The target is an RGS domain-containing protein from Myrmicinae ants, possibly just one domain of it. The site is a mostly helical surface that mixes charged, polar and nonpolar side chains.

Target sequence: MSLSNQMFKCDCIKTNNLTKDELNRITDDVNKALIDSKGNELFESYLSQFKFLDGLVSLRLYNTCSEILNEKQNRSSQSNLSEEALESLITKVKMIKKTIEEEDITAIDFHIMSDLNKALEAKNKEKLLGVLERIKEECQNSLRDLHQNFRCYVLKK

Starting nanobody: QVQLVESGGGLVQAGGSLKVSCAASGRSIRVYDMAWFRQAPGKEREFVSGITYKGSTEYADSVKGRFTISRDNTKNTVSLQMDSLKPEDTAVYYCAAVALPPDSLSSPDEYDYWGQGTQVTVSS

This is the structural model for those sequences.
Amino acid sequence: MSLSNQMFKCDCIKTNNLTKDELNRITDDVNKALIDSKGNELFESYLSQFKFLDGLVSLRLYNTCSEILNEKQNRSSQSNLSEEALESLITKVKMIKKTIEEEDITAIDFHIMSDLNKALEAKNKEKLLGVLERIKEECQNSLRDLHQNFRCYVLKK
Amino acid sequence: QVQLVESGGGLVQAGGSLKVSCAASGRSIRVYDMAWFRQAPGKEREFVSGITYKGSTEYADSVKGRFTISRDNTKNTVSLQMDSLKPEDTAVYYCAAVALPPDSLSSPDEYDYWGQGTQVTVSS
């Protein structure tokens, strides 16, 4: 028997500590699944188990954008960041740009990339965060079909 | 394709410190899990340390407290700071990467991309 068969015998998606009502709630739609930390972990496990590499890359990019947005929004009561905080944000957005280009993430079209470049040139907090929101939303949208398959898989268990 | 190149190896006295680095090219490591393995002459390749894309770390028991793995997604590098070096740390150190999260960071069979290695020699 091949090693690949043994790799796929184990169900790595652990739902034993969750009720069907909880599974329904956290998998109800892709947005709720991604916002809930348990739903996000289960979905990543599903994408990994079934080797949906493009989906996994999109999910990881979604999570990265979400972390940056949560960090900066928690401090966003001021219209101006400190110079250090703004440079940190610019650096993180440059890393996001590099990831999109190198992983060839097709959900992120050239219009979004043009706006991202303009936001970097302007060094503008609101424009940078706005483009990150759009990138996060496009990653989420690209995961919609895989998430429906994931929900069916998890609820039939 | 990810290309991985290790650097920073060399000869160091026991008790000393050394930092090895792994430069990645071709793809961003931001979404990859990364690890260091080592292989001494006549021995099997063994896990040293790993780091997930989110920054969570794992260490072999033999190096805990002495070695520190880190990643710099801006430079597309993974580094291993090695302190309190012992002669038994002498080995070729290999950088490894994988796009799919491994069940265990310590399993070499989980990694798709490997560097050529860098020699670390610790004199007594």

Numbering runs sequentially along each chain, not by an antibody scheme. All structures and binding effects here come from computation rather than experiment.

The nanobody initially leans on its first binding loop, CDR1, where R27 forms a salt bridge with target E103 and D33 another with target R60. Each variant is compared with the template, the best design so far. Replacements are always in the binder.

Problem: What happens with G to M at position 26 and Y to F at position 32? G26 grazes target E102, and Y32 grazes target R60 and E103.

Solution: The variant is predicted to bind far worse, and no reliable pose emerges. Such faint contacts do not explain the loss, though either residue may help shape CDR1.

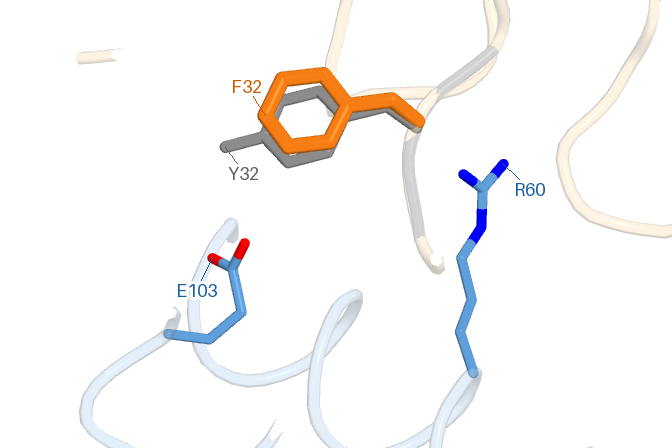
Y to F at position 32, laid onto the earlier pose near target R60 and E103, with the old side chain gray, the new orange and target residues blue. Here and below, any dashes link polar atoms that lie close in one sampled model; some don't hold up in repeat predictions, and the text doesn't count them.

Problem: How about P to R at position 101 and D to G at position 109, both in CDR3? P101 rests against target S48, L56 and R60, while D109 has no lasting contact.

Solution: This pair is predicted to impair binding and leaves the pose uncertain. Trading a rigid proline for a long, charged chain may unsettle the loop, as might the glycine.

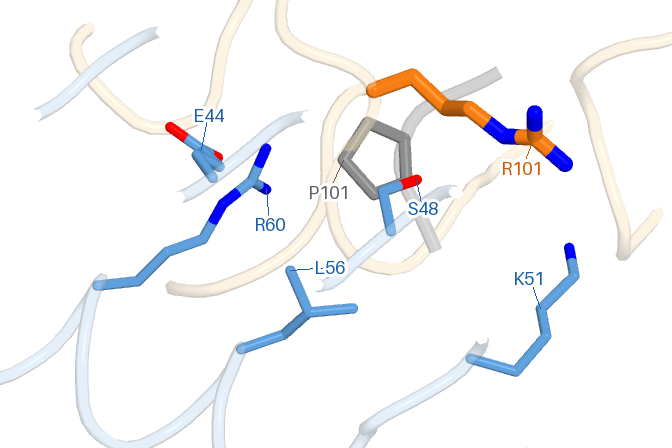
P to R at position 101, with target S48, L56 and R60.

Problem: What follows from S to T at position 28, R to E at position 30 and D to S at position 103? S28 hydrogen-bonds to target T99 and E102, R30 lies against target T64 and M95, and binder D103 brushes target C12.

Solution: The variant is predicted to bind worse, with no dependable pose. Glutamate may be a poor match for the nonpolar surface around target M95.

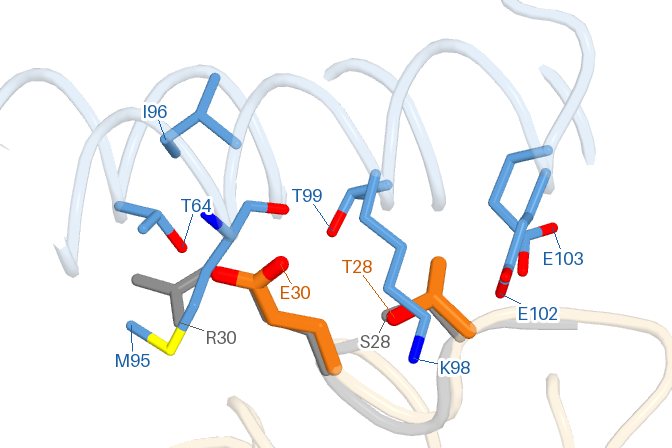
R to E at position 30 and S to T at position 28, laid onto the earlier pose near target T64, M95, T99 and E102.

Problem: What about R to I at position 30 and A to L at position 99? R30 contacts target T64 and M95, while A99 only skims target L53, L56 and R60.

Solution: Together they are predicted to improve binding greatly, and this becomes the template. I30 keeps both contacts and adds target T99, L99 reaches target V57, and binder K54 now meets target N63. Both new side chains plausibly bury nonpolar surface, though their shares cannot be separated.

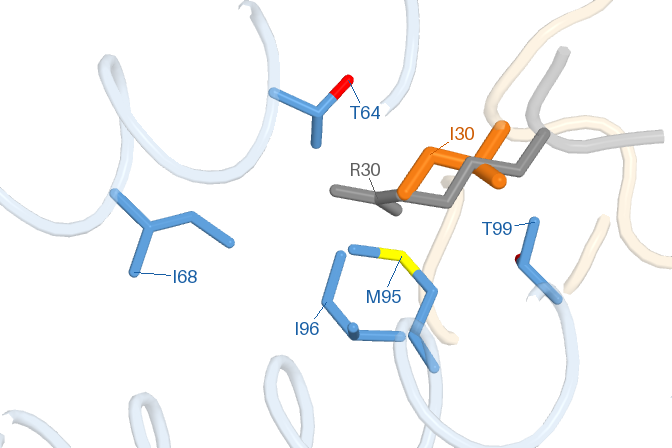
R to I at position 30, with target T64, M95 and T99.

Problem: How does the template take K to S at position 54 and P to R at position 101? K54, in CDR2, leans on target N63, and P101 on target E44, S48 and L56.

Solution: It is predicted to bind worse. R101 makes salt bridges with target E41 and E44, but S54 has no steady contact. The new ion pairs, probably exposed to water, may not repay that loss.

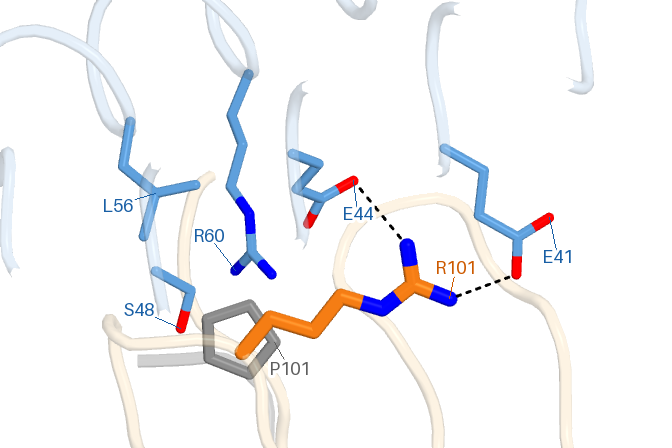
P to R at position 101, with target E41, E44 and S48.

Problem: What comes of I to Y at position 30 and Y to L at position 53? I30 touches target T64, M95 and T99. Binder Y53 lies on target R60 and hydrogen-bonds to target N63.

Solution: These replacements are predicted to impair binding severely, and the pose becomes unclear. Tyrosine may crowd position 30, and leucine cannot make the side-chain hydrogen bond at 53.

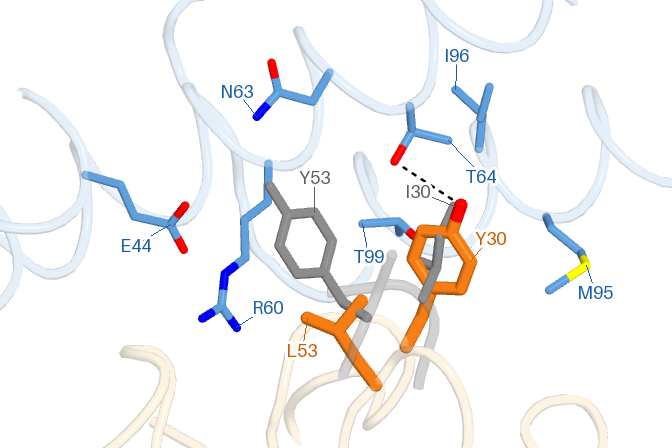
I to Y at position 30 and Y to L at position 53, with target R60, N63, T64 and M95.

Problem: And K to E at position 54, P to M at position 108 and D to F at position 109? Only K54 has a steady partner, target N63.

Solution: The variant is predicted to bind much worse. E54 hardly reaches target N63, and the other two stay out of contact. Acidic target residues nearby may repel glutamate, although CDR3 could also change shape.

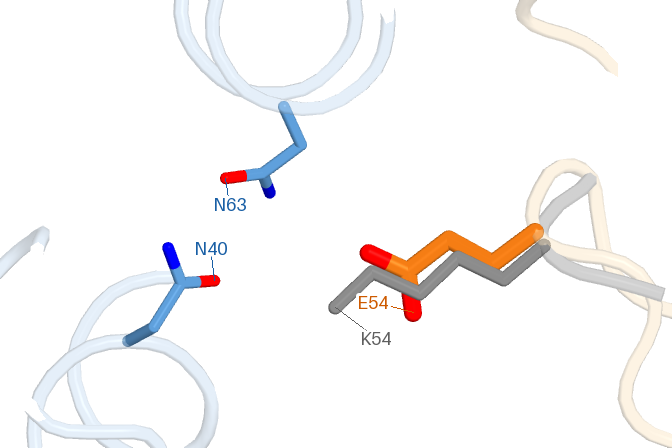
K to E at position 54, with target N40 and N63.

Problem: What is the effect of L to A at position 99 and D to G at position 109? L99 sits against target V57, and D109 has no regular partner.

Solution: The pair is predicted to impair binding sharply. A99 loses target V57 and merely grazes target L53 and R60. This suggests that leucine fills a useful space, though the glycine may contribute.

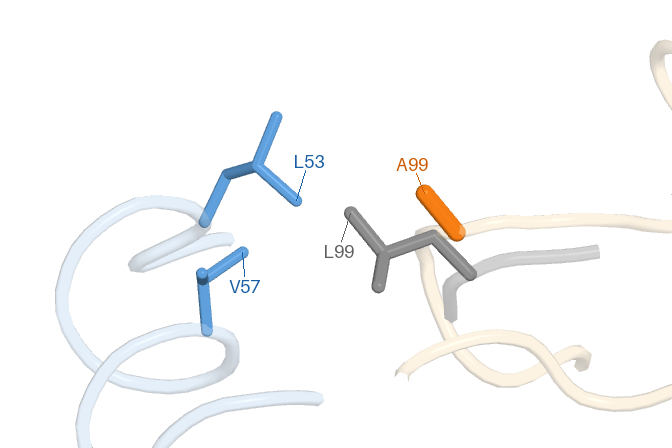
L to A at position 99, with target L53 and V57.

Problem: What about D to R at position 109 and D to E at position 112? Neither aspartate holds a contact with the target.

Solution: The variant is predicted to bind about as well, and the template stays. Neither new residue engages the target, which probably explains why even a charge reversal is tolerated.

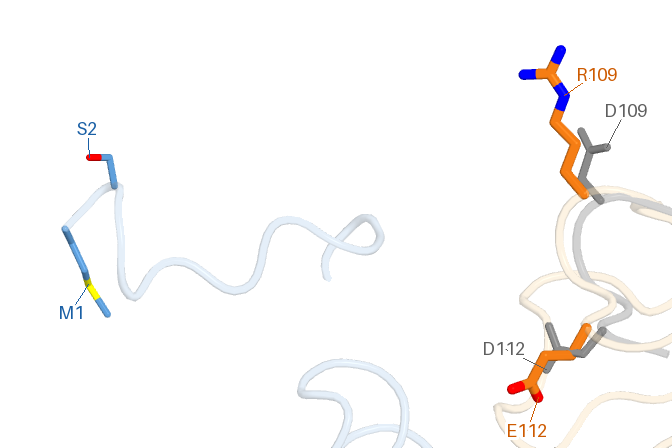
D to R at position 109 and D to E at position 112, with target M1 and S2.

Problem: What happens with K to S at position 54, D to G at position 109 and D to S at position 112? Of these, only K54 contacts the target, at N63.

Solution: The variant is predicted to bind worse. Serine again seems too short to reach target N63, though the other two, still out of contact, could loosen CDR3.

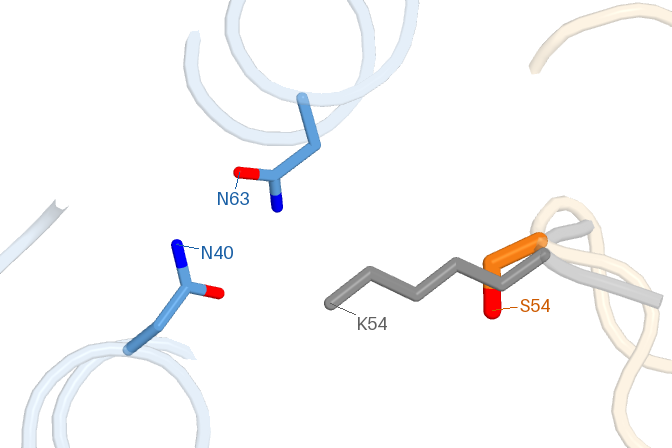
K to S at position 54, with target N40 and N63.

Problem: How do S to T at position 28, K to R at position 54 and L to R at position 100 fare? S28 hydrogen-bonds to target T99 and E102, K54 meets target N63, and L100 rests on target K51 and L53.

Solution: They are predicted to improve binding, giving a new template. T28 keeps its hydrogen bonds and adds packing against target M95, K98 and E102. R54 stays on target N63, while R100 makes only glancing contacts. Threonine's extra methyl group may help, but its effect is not isolated.

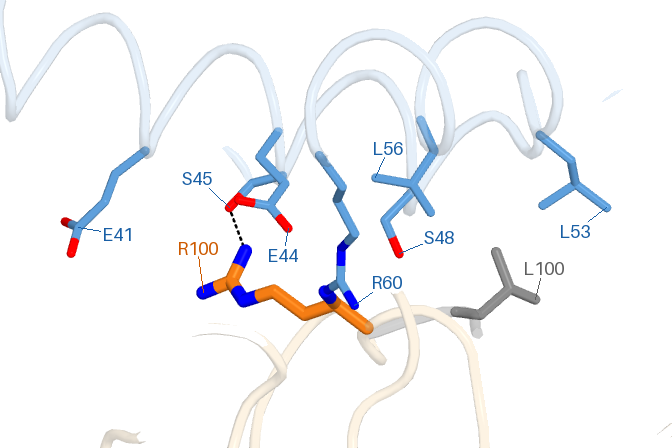
L to R at position 100, with target S48, L53, L56 and R60.

Problem: What follows from V to P at position 31 and P to I at position 101? V31 touches target R60 and T99, with a backbone hydrogen bond to the former. P101 now only brushes target S48.

Solution: The variant is predicted to bind better and becomes the template. P31 preserves valine's contacts, perhaps stiffening CDR1. I101 packs against target E44 and S48, with a backbone hydrogen bond to the latter, and binder Y53 gains a hydrogen bond to target E44. These gains apparently outweigh a few lost CDR1 contacts.

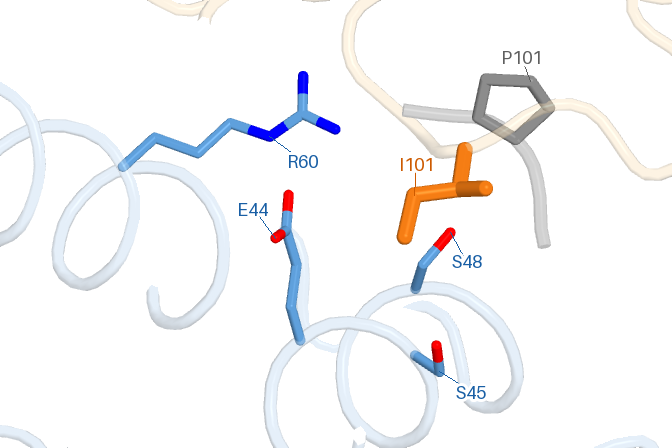
P to I at position 101, with target E44 and S48.

Problem: What about R to L at position 27, Y to E at position 32 and L to I at position 99? R27 pairs with target E103, and Y32 grazes target R60 and E103. L99 touches target V57 and has a backbone hydrogen bond to target R60.

Solution: This set is predicted to impair binding heavily, with no trustworthy pose. Exchanging a salt-bridging arginine for leucine and adding an acid near target E103 could both hurt.

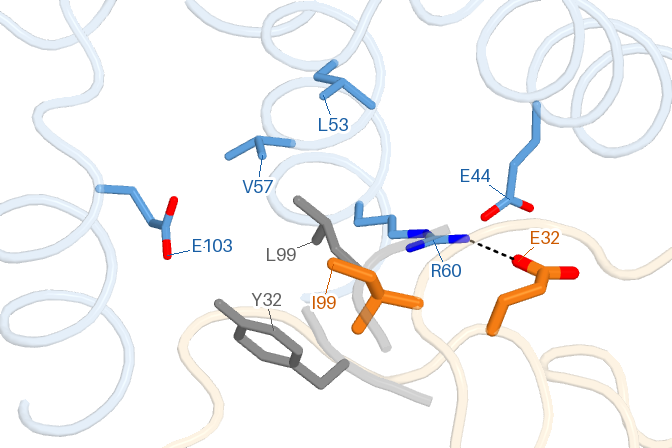
L to I at position 99 and Y to E at position 32, with target V57, R60 and E103.

Problem: What comes of T to I at position 28, Y to F at position 53 and R to P at position 54? T28 hydrogen-bonds to target T99, and binder Y53 to target E44 and N63. R54 now engages target N40, N63 and E67.

Solution: The variant is predicted to bind far worse, in a different pose. I28 moves to target N63 and T64, while F53 and P54 land by target T91. None of these side chains can hydrogen-bond, which likely undoes the original alignment.

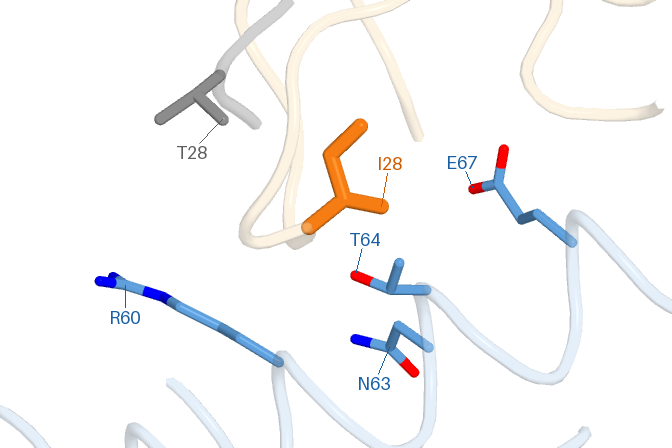
T to I at position 28, with the old binder laid onto the new pose near target N63 and T64.

Problem: How about Y to L at position 32 and L to I at position 99? Y32 skims target R60 and E103, and L99 contacts target V57 and R60.

Solution: The pair is predicted to bind much worse. I99 keeps leucine's contacts and L32 still skims target R60, so contacts offer little explanation. Y32 may support the loop, or isoleucine's branching may fit poorly.

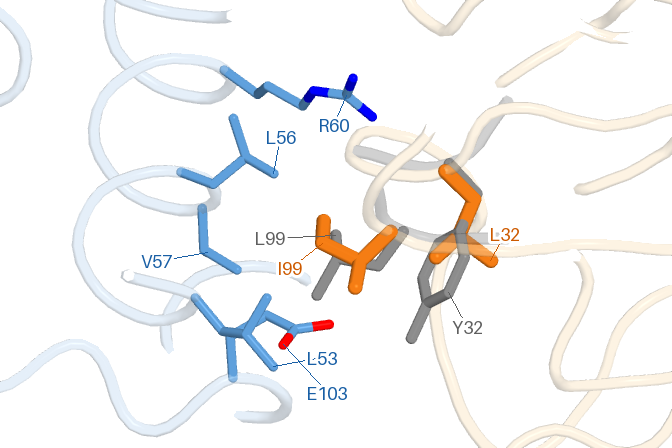
L to I at position 99 and Y to L at position 32, with target V57, R60 and E103.

Problem: What happens with Y to F at positions 32 and 53, plus R to T at position 100? Y32 grazes target R60 and E103, binder Y53 hydrogen-bonds to target E44 and N63, and R100 sits near the like-charged target K51.

Solution: These replacements are predicted to impair binding greatly. F53 still lies on target R60 and N63 but loses both hydrogen bonds, and R54 shifts toward target E44. F32 and T100 make only faint contacts. The missing hydroxyls are a plausible cause.

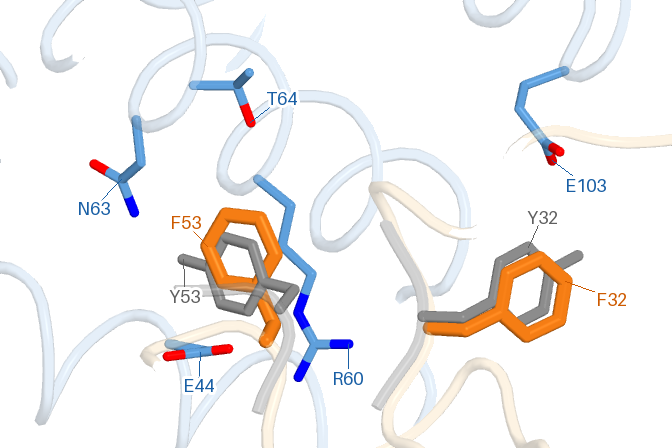
Y to F at positions 53 and 32, with target E44, R60, N63 and E103.

The best design is the template carrying T28, I30, P31, R54, L99, R100 and I101. It has a confidently modelled interface and is predicted to bind far better than the start.

Final sequence: QVQLVESGGGLVQAGGSLKVSCAASGRTIIPYDMAWFRQAPGKEREFVSGITYRGSTEYADSVKGRFTISRDNTKNTVSLQMDSLKPEDTAVYYCAAVLRIPDSLSSPDEYDYWGQGTQVTVSS

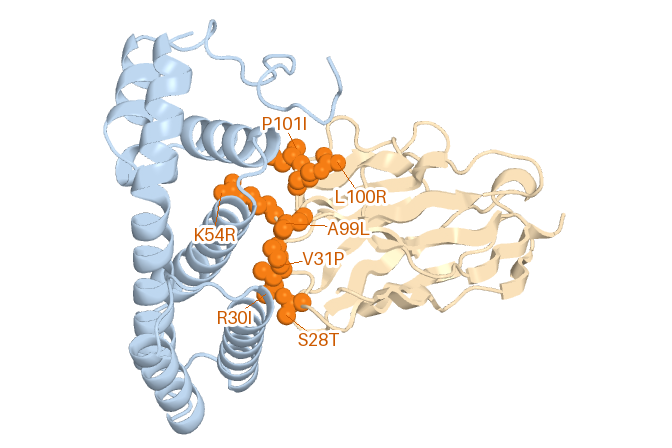
The final complex, with the target pale blue, the binder pale orange and the changed side chains as orange spheres.

The predictions favor moderately sized nonpolar side chains at three binder positions: I30 against target T64 and M95, L99 against target V57, and I101 against target E44 and S48. Around these, they favor polar anchors. R27 and D33 pair with target E103 and R60, T28 hydrogen-bonds to target T99, and Y53 offers its hydroxyl to target E44 and N63. Position 54 suits a long, positive side chain near target N63 and E67, and proline fits position 31.

They disfavor replacing Y32 or Y53, putting serine, glutamate or proline at 54, glutamate or tyrosine at 30, and alanine or isoleucine at 99. Every replacement comes with at least one other, so these preferences are inferences from combinations.